# Mutating an antibody Fv against a Bartonella ribbon-helix-helix domain-containing protein

Target sequence: MHENNPIDWKKAVPRKISVRIGGHTTSVSLEQPFLDILKAIARKKGQSLAFIITDFDSKRPQKASLSASLRVYALQYVLTQRL

Starting Fv: VH: EVQLQESGPSLVKPSQTLSLTCSVTGDSIEVGRWSWIRKFPGNKLEYMGYIFSKYLIYYHPSLKSRISITRDTSKNQHYLQLSSVTTEDTATYYCANLAESYWGEGTLVTVSA VL: DIVLTQSPATLSVTPGDSVSLSCRASQSVSNWLHWYQQKSHESPRLLIKYVSQSVSGIPSRFSGSGSGTDFTLSINSVETEDFGMYFCQQSAGLNYTFGGGTKLEIK

The predicted pose of the binder on its target:
């Protein structure tokens, strides 16, 4: 565990998020740190969080869970902003 | 057009806390490496740290006991606090986001008795 | 920390000359090496990212090469506006570091 940025265990609790697009309900379970990053990315792109979640759901292969895909996306975003 | 502007006192006494504000217009600070970088006399640059989000903050280990980087997303501002300063902290301080090629104009802070 | 050593410390040239600036890393930084220009009384400006990738708005006379620990910034046909400081920077480690700089000055 890195002493520079210790884990706040209260923030490792998943939260269920449900969204609707086109009459269909899509839900995910995400920890708040990932959710905050995804919300900020959506605002920066001028898109709703619901759109991003639904878009990932429609594009993911069956083996990739939606929640895991969104966590990986948030991680990749953080890593690709490294300059 | 994105602009970053540093503000704060230009003269700080030894043992005091140096406090600077970076005001950002034209882009949101909610994500990204919103950083503080300083240039010492003699042109040596030091990357001090960043705030990426509420939960992702990085400090250079040599500064970790003295540095705090915080933000106020409603004002679109991020802040540097450096405690217990000495004359060795005299530098030009920049706020930056290197991935986006954003740099502030820099502000000279002199630590002097 | 990863130390970046730039050479030469000062390079005196005549406009129109082509030059190369060196940056050597104390350990491999893979392709996480970037170049900046800083003119007097200005903020640094990103010239080249990830060793050799171009940056929008930067003249094509600037190019980068190298890998691992040895990197070069090349300026083909130096113009009077190019004089100033040049820094390399690495983002491979947790602690980003800058080189000590090369001053490009008129001969």
């Amino acid at each position: 565990m890195h002493e520079n940025n210790p884990i706040d265990w209260k923030k490792a609790v998943p939260r269920k998020i449900s969204v609707r697009i086109g009459g269909h309900t899509t839900s995910v379970s995400l920890e708040q740190p990932f959710l905050d990053i995804l919300k900020a990315i959506a605002r920066k792109k001028g898109q709703s969080l619901a759109f991003i979640i639904t878009d990932f759901d429609s594009k993911r292969p069956q083996k990739a869970s939606l929640s895991a895909s969104l966590r990986v996306y948030a991680l990749q975003y953080v890593l690709t902003q490294r300059l | 057009e994105v602009q970053l502007q540093e503000s704060g006192p230009s003269l700080v006494k030894p043992s005091q806390t140096l406090s600077l504000t970076c005001s950002v217009t034209g882009d949101s600070i909610e994500v990204g490496r919103w950083s503080w970088i300083r240039k010492f006399p003699g042109n040596k640059l030091e990357y001090m740290g960043y705030i990426f989000s509420k939960y992702l903050i990085y400090y250079h280990p040599s500064l970790k006991s003295r540095i705090s980087i915080t933000r106020d997303t409603s004002k679109n501002q991020h802040y540097l606090q450096l405690s217990s300063v000495t004359t060795e902290d005299t530098a030009t301080y920049y706020c930056a986001n290197l991935a986006e090629s954003y740099w502030g104009e820099g502000t000279l802070v002199t630590v002097s008795a | 920390d990863i130390v970046l050593t730039q050479s030469p410390a000062t390079l005196s040239v005549t406009p129109g000359d082509s030059v190369s600036l060196s940056c050597r890393a104390s350990q491999s930084v893979s392709n996480w090496l970037h170049w900046y220009q800083q003119k007097s009384h200005e903020s640094p400006r990103l010239l080249i990212k990830y060793v050799s990738q171009s940056v929008s708005g930067i003249p094509s006379r600037f190019s980068g090469s190298g890998s691992g620990t040895d990197f070069t910034l090349s300026i083909n046909s130096v113009e009077t506006e190019d004089f100033g400081m040049y820094f390399c920077q690495q983002s491979a480690g947790l602690n980003y570091t800058f080189g000590g700089g090369t001053k490009l000055e008129i001969k």

The site on this Bartonella protein comprises a helical surface, including Ile37, Ala40, Arg43, Lys44, Tyr77 and Val78, and loop residues near both termini. Initially, VH covers the helices while VL gathers around the target's last residues, Arg82 and Leu83.

Numbering is sequential along each chain; binder residues are marked VH or VL, and unmarked residues belong to the target. No design was made or assayed, and all structures and outcomes are computed.

## VH Glu27, Glu55 and Ile56

With glutamate in place of both VH Asp27 and VH Tyr55, and isoleucine in place of VH Leu56, the mutant ranks worse than the starting design. Originally, VH Asp27 pairs with Lys44, VH Tyr55 lies against Lys11, Gln32 and Pro33, and VH Leu56 meets Val78. Losing the aromatic ring may matter, but the mutant cannot be placed reliably and no mutation is isolated.

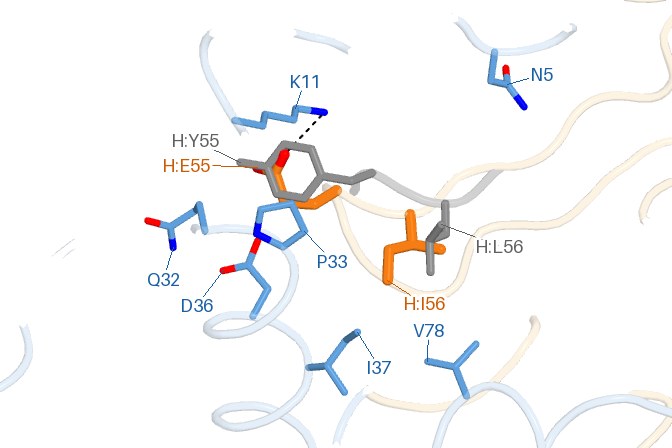
VH Glu55 and VH Ile56 (orange) replace the old side chains (gray) near target Lys11, Pro33 and Val78 (blue). Only one of the repeated predictions is pictured each time, with dashes for its possible hydrogen bonds; the text follows the consensus of the predictions, so the two can differ.

## VL Trp89

Tryptophan in place of VL Gln89 ranks worse. The glutamine hydrogen-bonds to the Leu83 backbone. An indole may be too bulky here, although no dependable model of the complex confirms this.

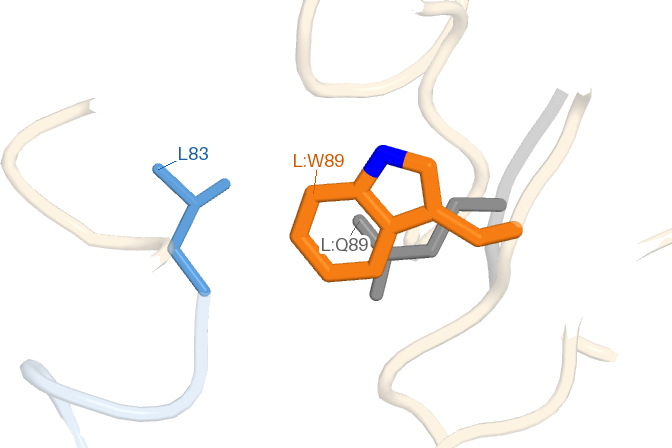
Tryptophan in place of VL Gln89, beside Leu83.

## VH Ala101

Alanine in place of VH Ser101 leaves the ranking essentially unchanged and is not kept. Neither residue touches the target consistently, and a hydrogen bond from VH Lys64 to the Asn4 backbone disappears at no apparent cost.

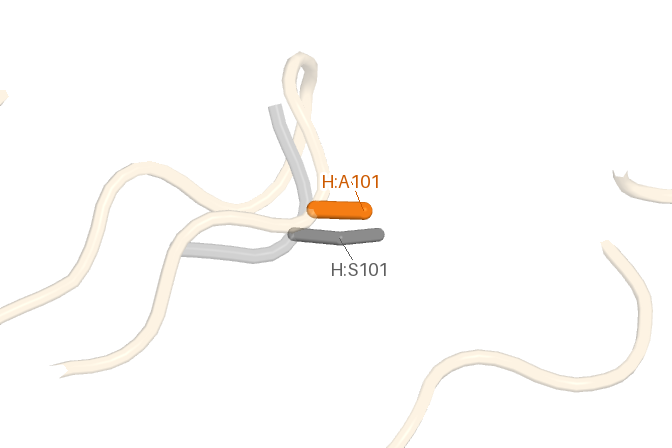
Alanine in place of VH Ser101, with no target residue nearby.

## VH Asp30, Leu52 and Met98

This mutant combines aspartate in place of VH Glu30, leucine in place of VH Phe52 and methionine in place of VH Leu98, and it ranks worse. The original residues respectively pair with Arg43, rest against Tyr77, Val78 and Gln81, and contact Leu83. A shorter acid or a missing ring could loosen the fit, but the new arrangement is uncertain.

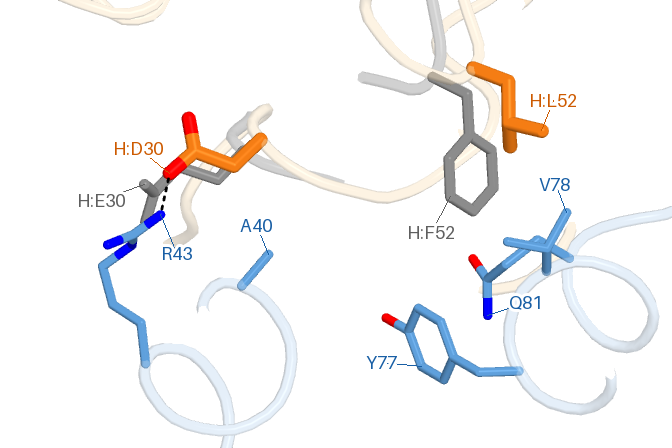
VH Leu52 and VH Asp30, with Arg43, Tyr77, Val78 and Gln81.

## VL Leu34

The design ranks worse with leucine in place of VL His34. The histidine sits against Leu83, whereas the mutant yields no trustworthy placement. Ring shape or polarity may count for more here than hydrophobicity.

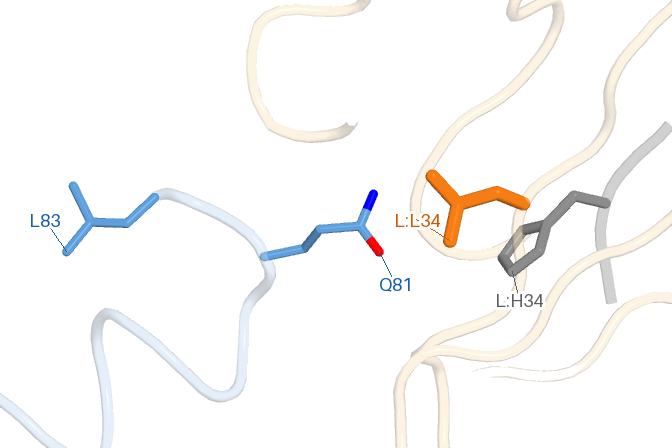
Leucine in place of VL His34, near Gln81 and Leu83.

## VH Asn57 and Ile98

Asparagine in place of VH Ile57, with isoleucine in place of VH Leu98, ranks about level, and neither is retained. VH position 57 goes from grazing Asn5 to hydrogen-bonding with it through the binder's backbone, while VH Ile98 preserves the Leu83 contact. The VH Lys64 bond to Asn4 is lost.

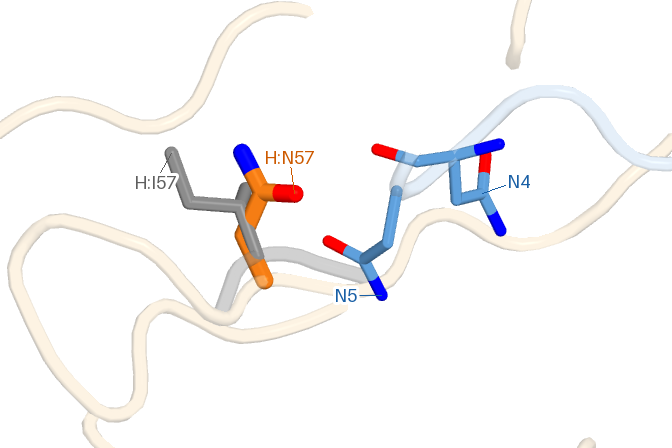
Asparagine in place of VH Ile57, beside Asn4 and Asn5.

## VH Pro99 and VL Ile96

Introducing proline in place of VH Ala99 and isoleucine in place of VL Tyr96 gives a worse ranking. Beforehand, the alanine touches Gln81 and the tyrosine lies against Arg82 and Leu83. Proline restricts the backbone and isoleucine removes an aromatic face; without a credible structure, either could be responsible.

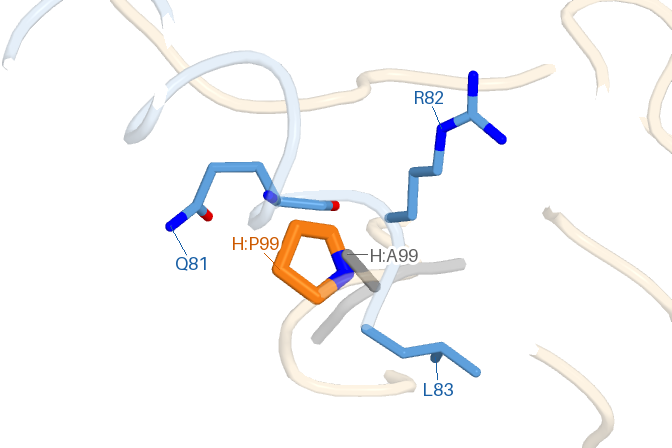
Proline in place of VH Ala99, near Gln81, Arg82 and Leu83.

## VH Asn59

Asparagine in place of VH Tyr59 makes little difference to the ranking, so the starting design remains the current lead. A glancing contact with Asn4 becomes a hydrogen bond from the binder's backbone. However, VH Lys64 releases Asn4 and VH Lys54 approaches the similarly charged Lys11, perhaps cancelling any gain.

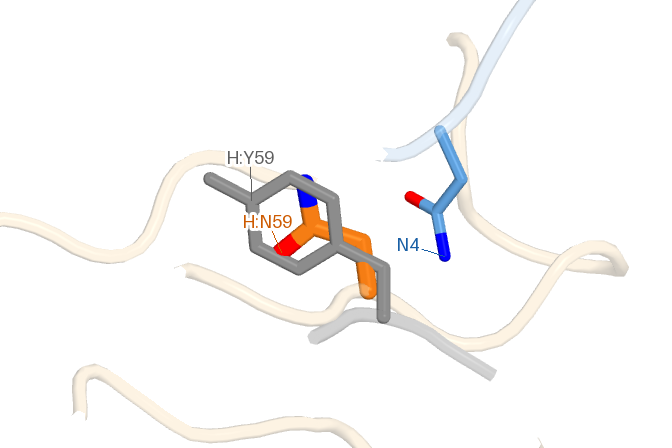
Asparagine in place of VH Tyr59, beside Asn4.

## VH Leu31 and Tyr33

With leucine in place of VH Val31 and tyrosine in place of VH Arg33, the mutant ranks better and becomes the current lead. The valine contacts Ile37, Ala40 and Tyr77; the longer leucine keeps the latter two and reaches Ile41 and Lys44. The tyrosine preserves the arginine's hydrogen bond to the Val78 backbone and its contact with Arg82, but rests against Gln81 instead of bonding to it.

Elsewhere, VH Ala99 and VL Trp32 gain contact with Leu83, while VH Phe52 leaves Tyr77. Fuller hydrophobic packing and less positive charge beside Arg82 are both plausible explanations, and their contributions cannot be separated.

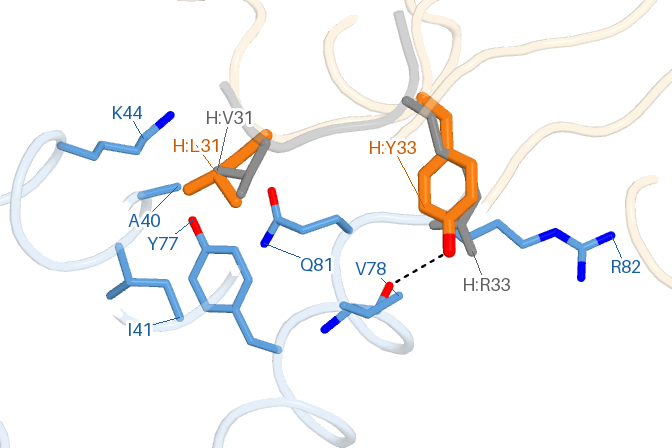
VH Leu31 and VH Tyr33, with Ala40, Ile41, Tyr77, Val78 and Arg82.

## VH Phe31, VH Trp58 and VL Asp91

Phenylalanine in place of VH Leu31, tryptophan in place of VH Tyr58 and aspartate in place of VL Ser91 together rank far worse. In the current lead, VH Leu31 nestles against the helices, VH Tyr58 only brushes Asn4, and VL Ser91 hydrogen-bonds to the Leu83 backbone. Phenylalanine might crowd the helices, or aspartate might repel the terminal carboxylate, but the mutant's geometry is too uncertain to tell.

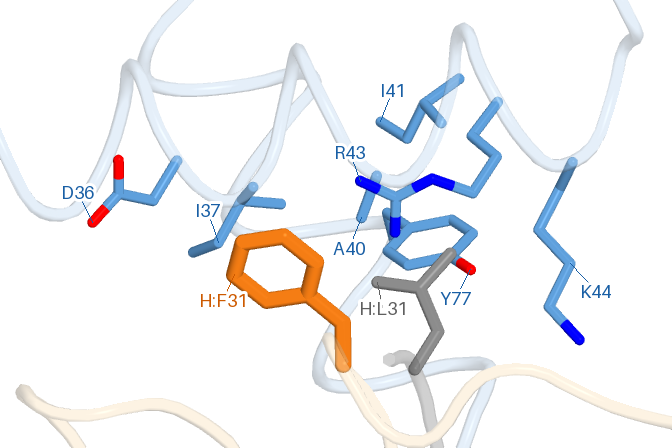
Phenylalanine in place of VH Leu31, among Ile37, Ala40, Ile41 and Tyr77.

## VH Phe55 and Pro99

A mutant carrying phenylalanine in place of VH Tyr55 and proline in place of VH Ala99 ranks worse. The ring still meets Lys11, Pro33 and Asp36 and adds Gln32, but without a hydroxyl it loses its hydrogen bond to Asp36. Proline keeps the Arg82 and Leu83 contacts and adds Gln81. The missing bond or the constrained loop may outweigh this extra packing.

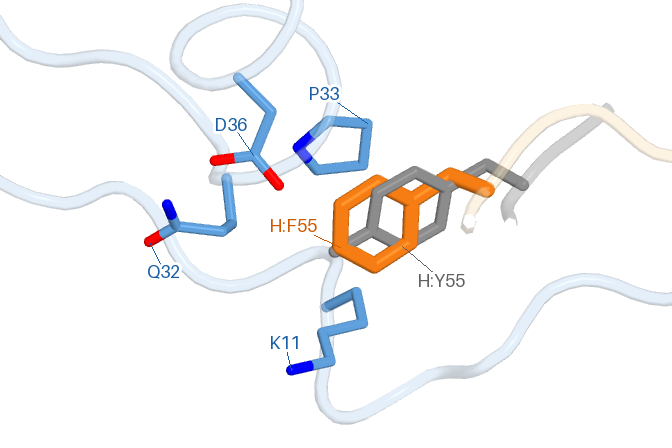
Phenylalanine in place of VH Tyr55, with Lys11, Gln32, Pro33 and Asp36.

## VL Asp94

Aspartate in place of VL Leu94 ranks better and is carried forward. Where leucine scarcely reaches Arg82, aspartate forms a salt bridge with it. This charge pairing probably explains the gain, which comes despite VH Tyr55 losing its packing against Asp36.

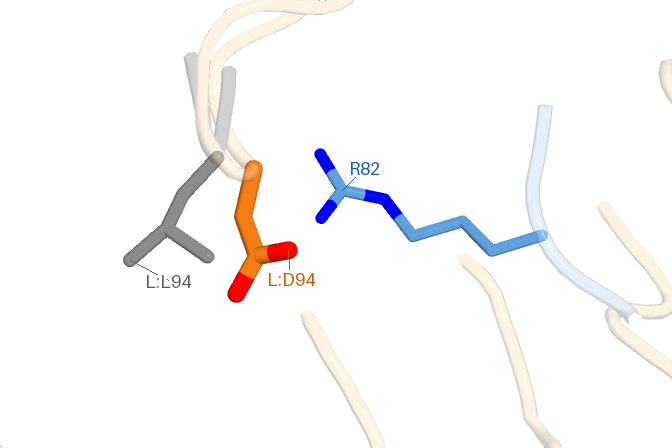
Aspartate in place of VL Leu94, beside Arg82.

## VH Val56

With valine in place of VH Leu56, the ranking is worse. Leucine lightly touches Asn5 and Val78, whereas valine grazes only Asn5. VH Phe52 also loses contact with Ile37, although VH Tyr55 settles back against Asp36. The longer side chain may support neighbouring packing.

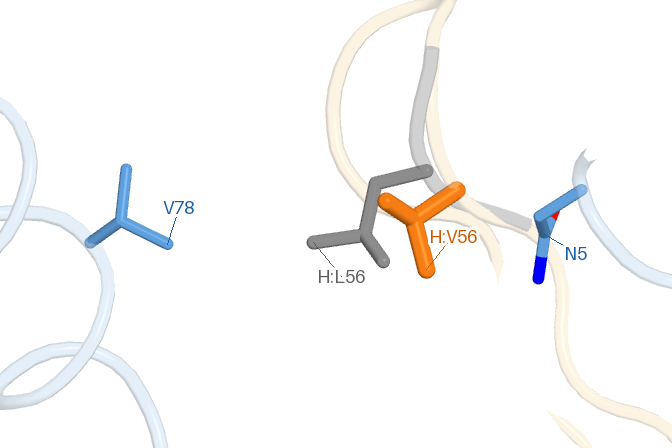
Valine in place of VH Leu56, with Asn5 and Val78.

## VH His32, VH Lys100 and VL Lys32

Combining histidine in place of VH Gly32 with lysine in place of both VH Glu100 and VL Trp32 ranks better, and all three join the current lead. VH position 32 trades a marginal contact with Gln81 for one with Lys44. Neither lysine engages the target steadily, whereas the glutamate brushes Gln81 and the tryptophan lies against Leu83. These contacts do not explain the improvement.

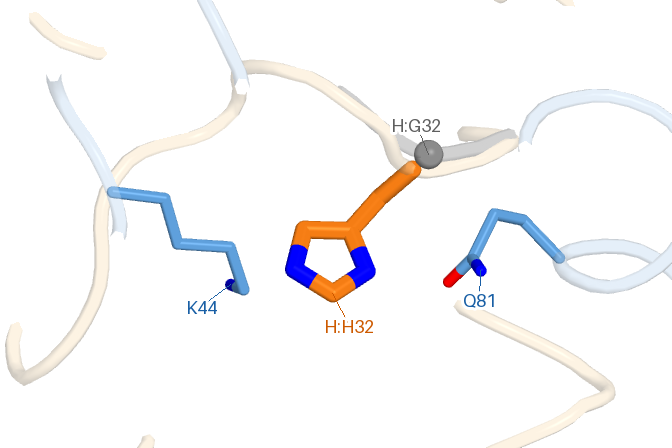
Histidine in place of VH Gly32, near Lys44 and Gln81.

## VH Phe33

Phenylalanine in place of VH Tyr33 ranks on a par with the current lead and is not adopted. The ring loses its hydrogen bond to the Val78 backbone but lies against Val78, Gln81 and Arg82, suggesting that the hydroxyl is dispensable. Elsewhere, packing diminishes around Ile37 and Arg82, and VL Ser91 settles against Leu83.

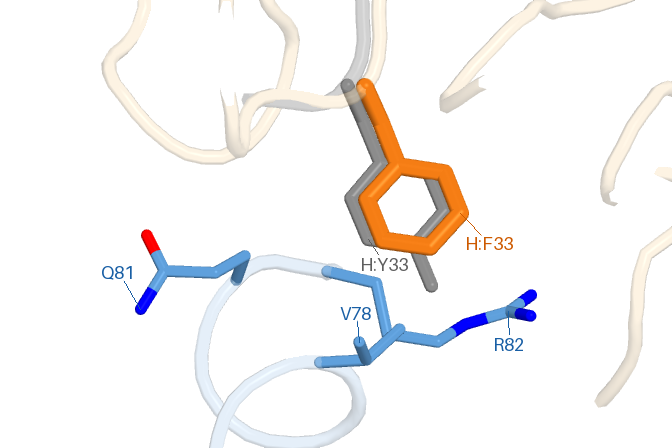
Phenylalanine in place of VH Tyr33, with Val78, Gln81 and Arg82.

## The resulting design and the target's preferences

The best design overall: VH: EVQLQESGPSLVKPSQTLSLTCSVTGDSIELHYWSWIRKFPGNKLEYMGYIFSKYLIYYHPSLKSRISITRDTSKNQHYLQLSSVTTEDTATYYCANLAKSYWGEGTLVTVSA VL: DIVLTQSPATLSVTPGDSVSLSCRASQSVSNKLHWYQQKSHESPRLLIKYVSQSVSGIPSRFSGSGSGTDFTLSINSVETEDFGMYFCQQSAGDNYTFGGGTKLEIK

It carries Leu31, His32, Tyr33 and Lys100 in VH, and Lys32 and Asp94 in VL. It ranks far better than the start, with moderate confidence in its predicted interface.

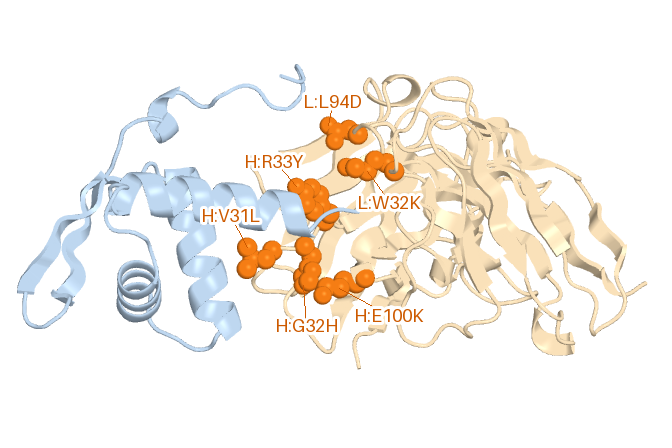
The final complex, with the target pale blue, the binder pale orange and mutated side chains as orange spheres.

The predictions favor a medium-sized aliphatic residue at VH 31 against Ile37, Ala40, Ile41 and Tyr77, together with an aromatic ring at VH 33. Acidic side chains complement the target's basic residues: VH Asp27 with Lys44, VH Glu30 with Arg43 and, on the most direct evidence, VL Asp94 with Arg82. VH Phe52 and VH Tyr55 cover the helices, while VL His34, VL Tyr50, VL Ser91 and VL Tyr96 hold the target's C-terminal end.

The predictions disfavor tryptophan at VL 89, leucine at VL 34 and valine at VH 56. Phenylalanine at VH 31, proline at VH 99, aspartate at VL 91 and replacement of VH Phe52, VH Tyr55 or VL Tyr96 also warrant caution, although each is examined only alongside other mutations.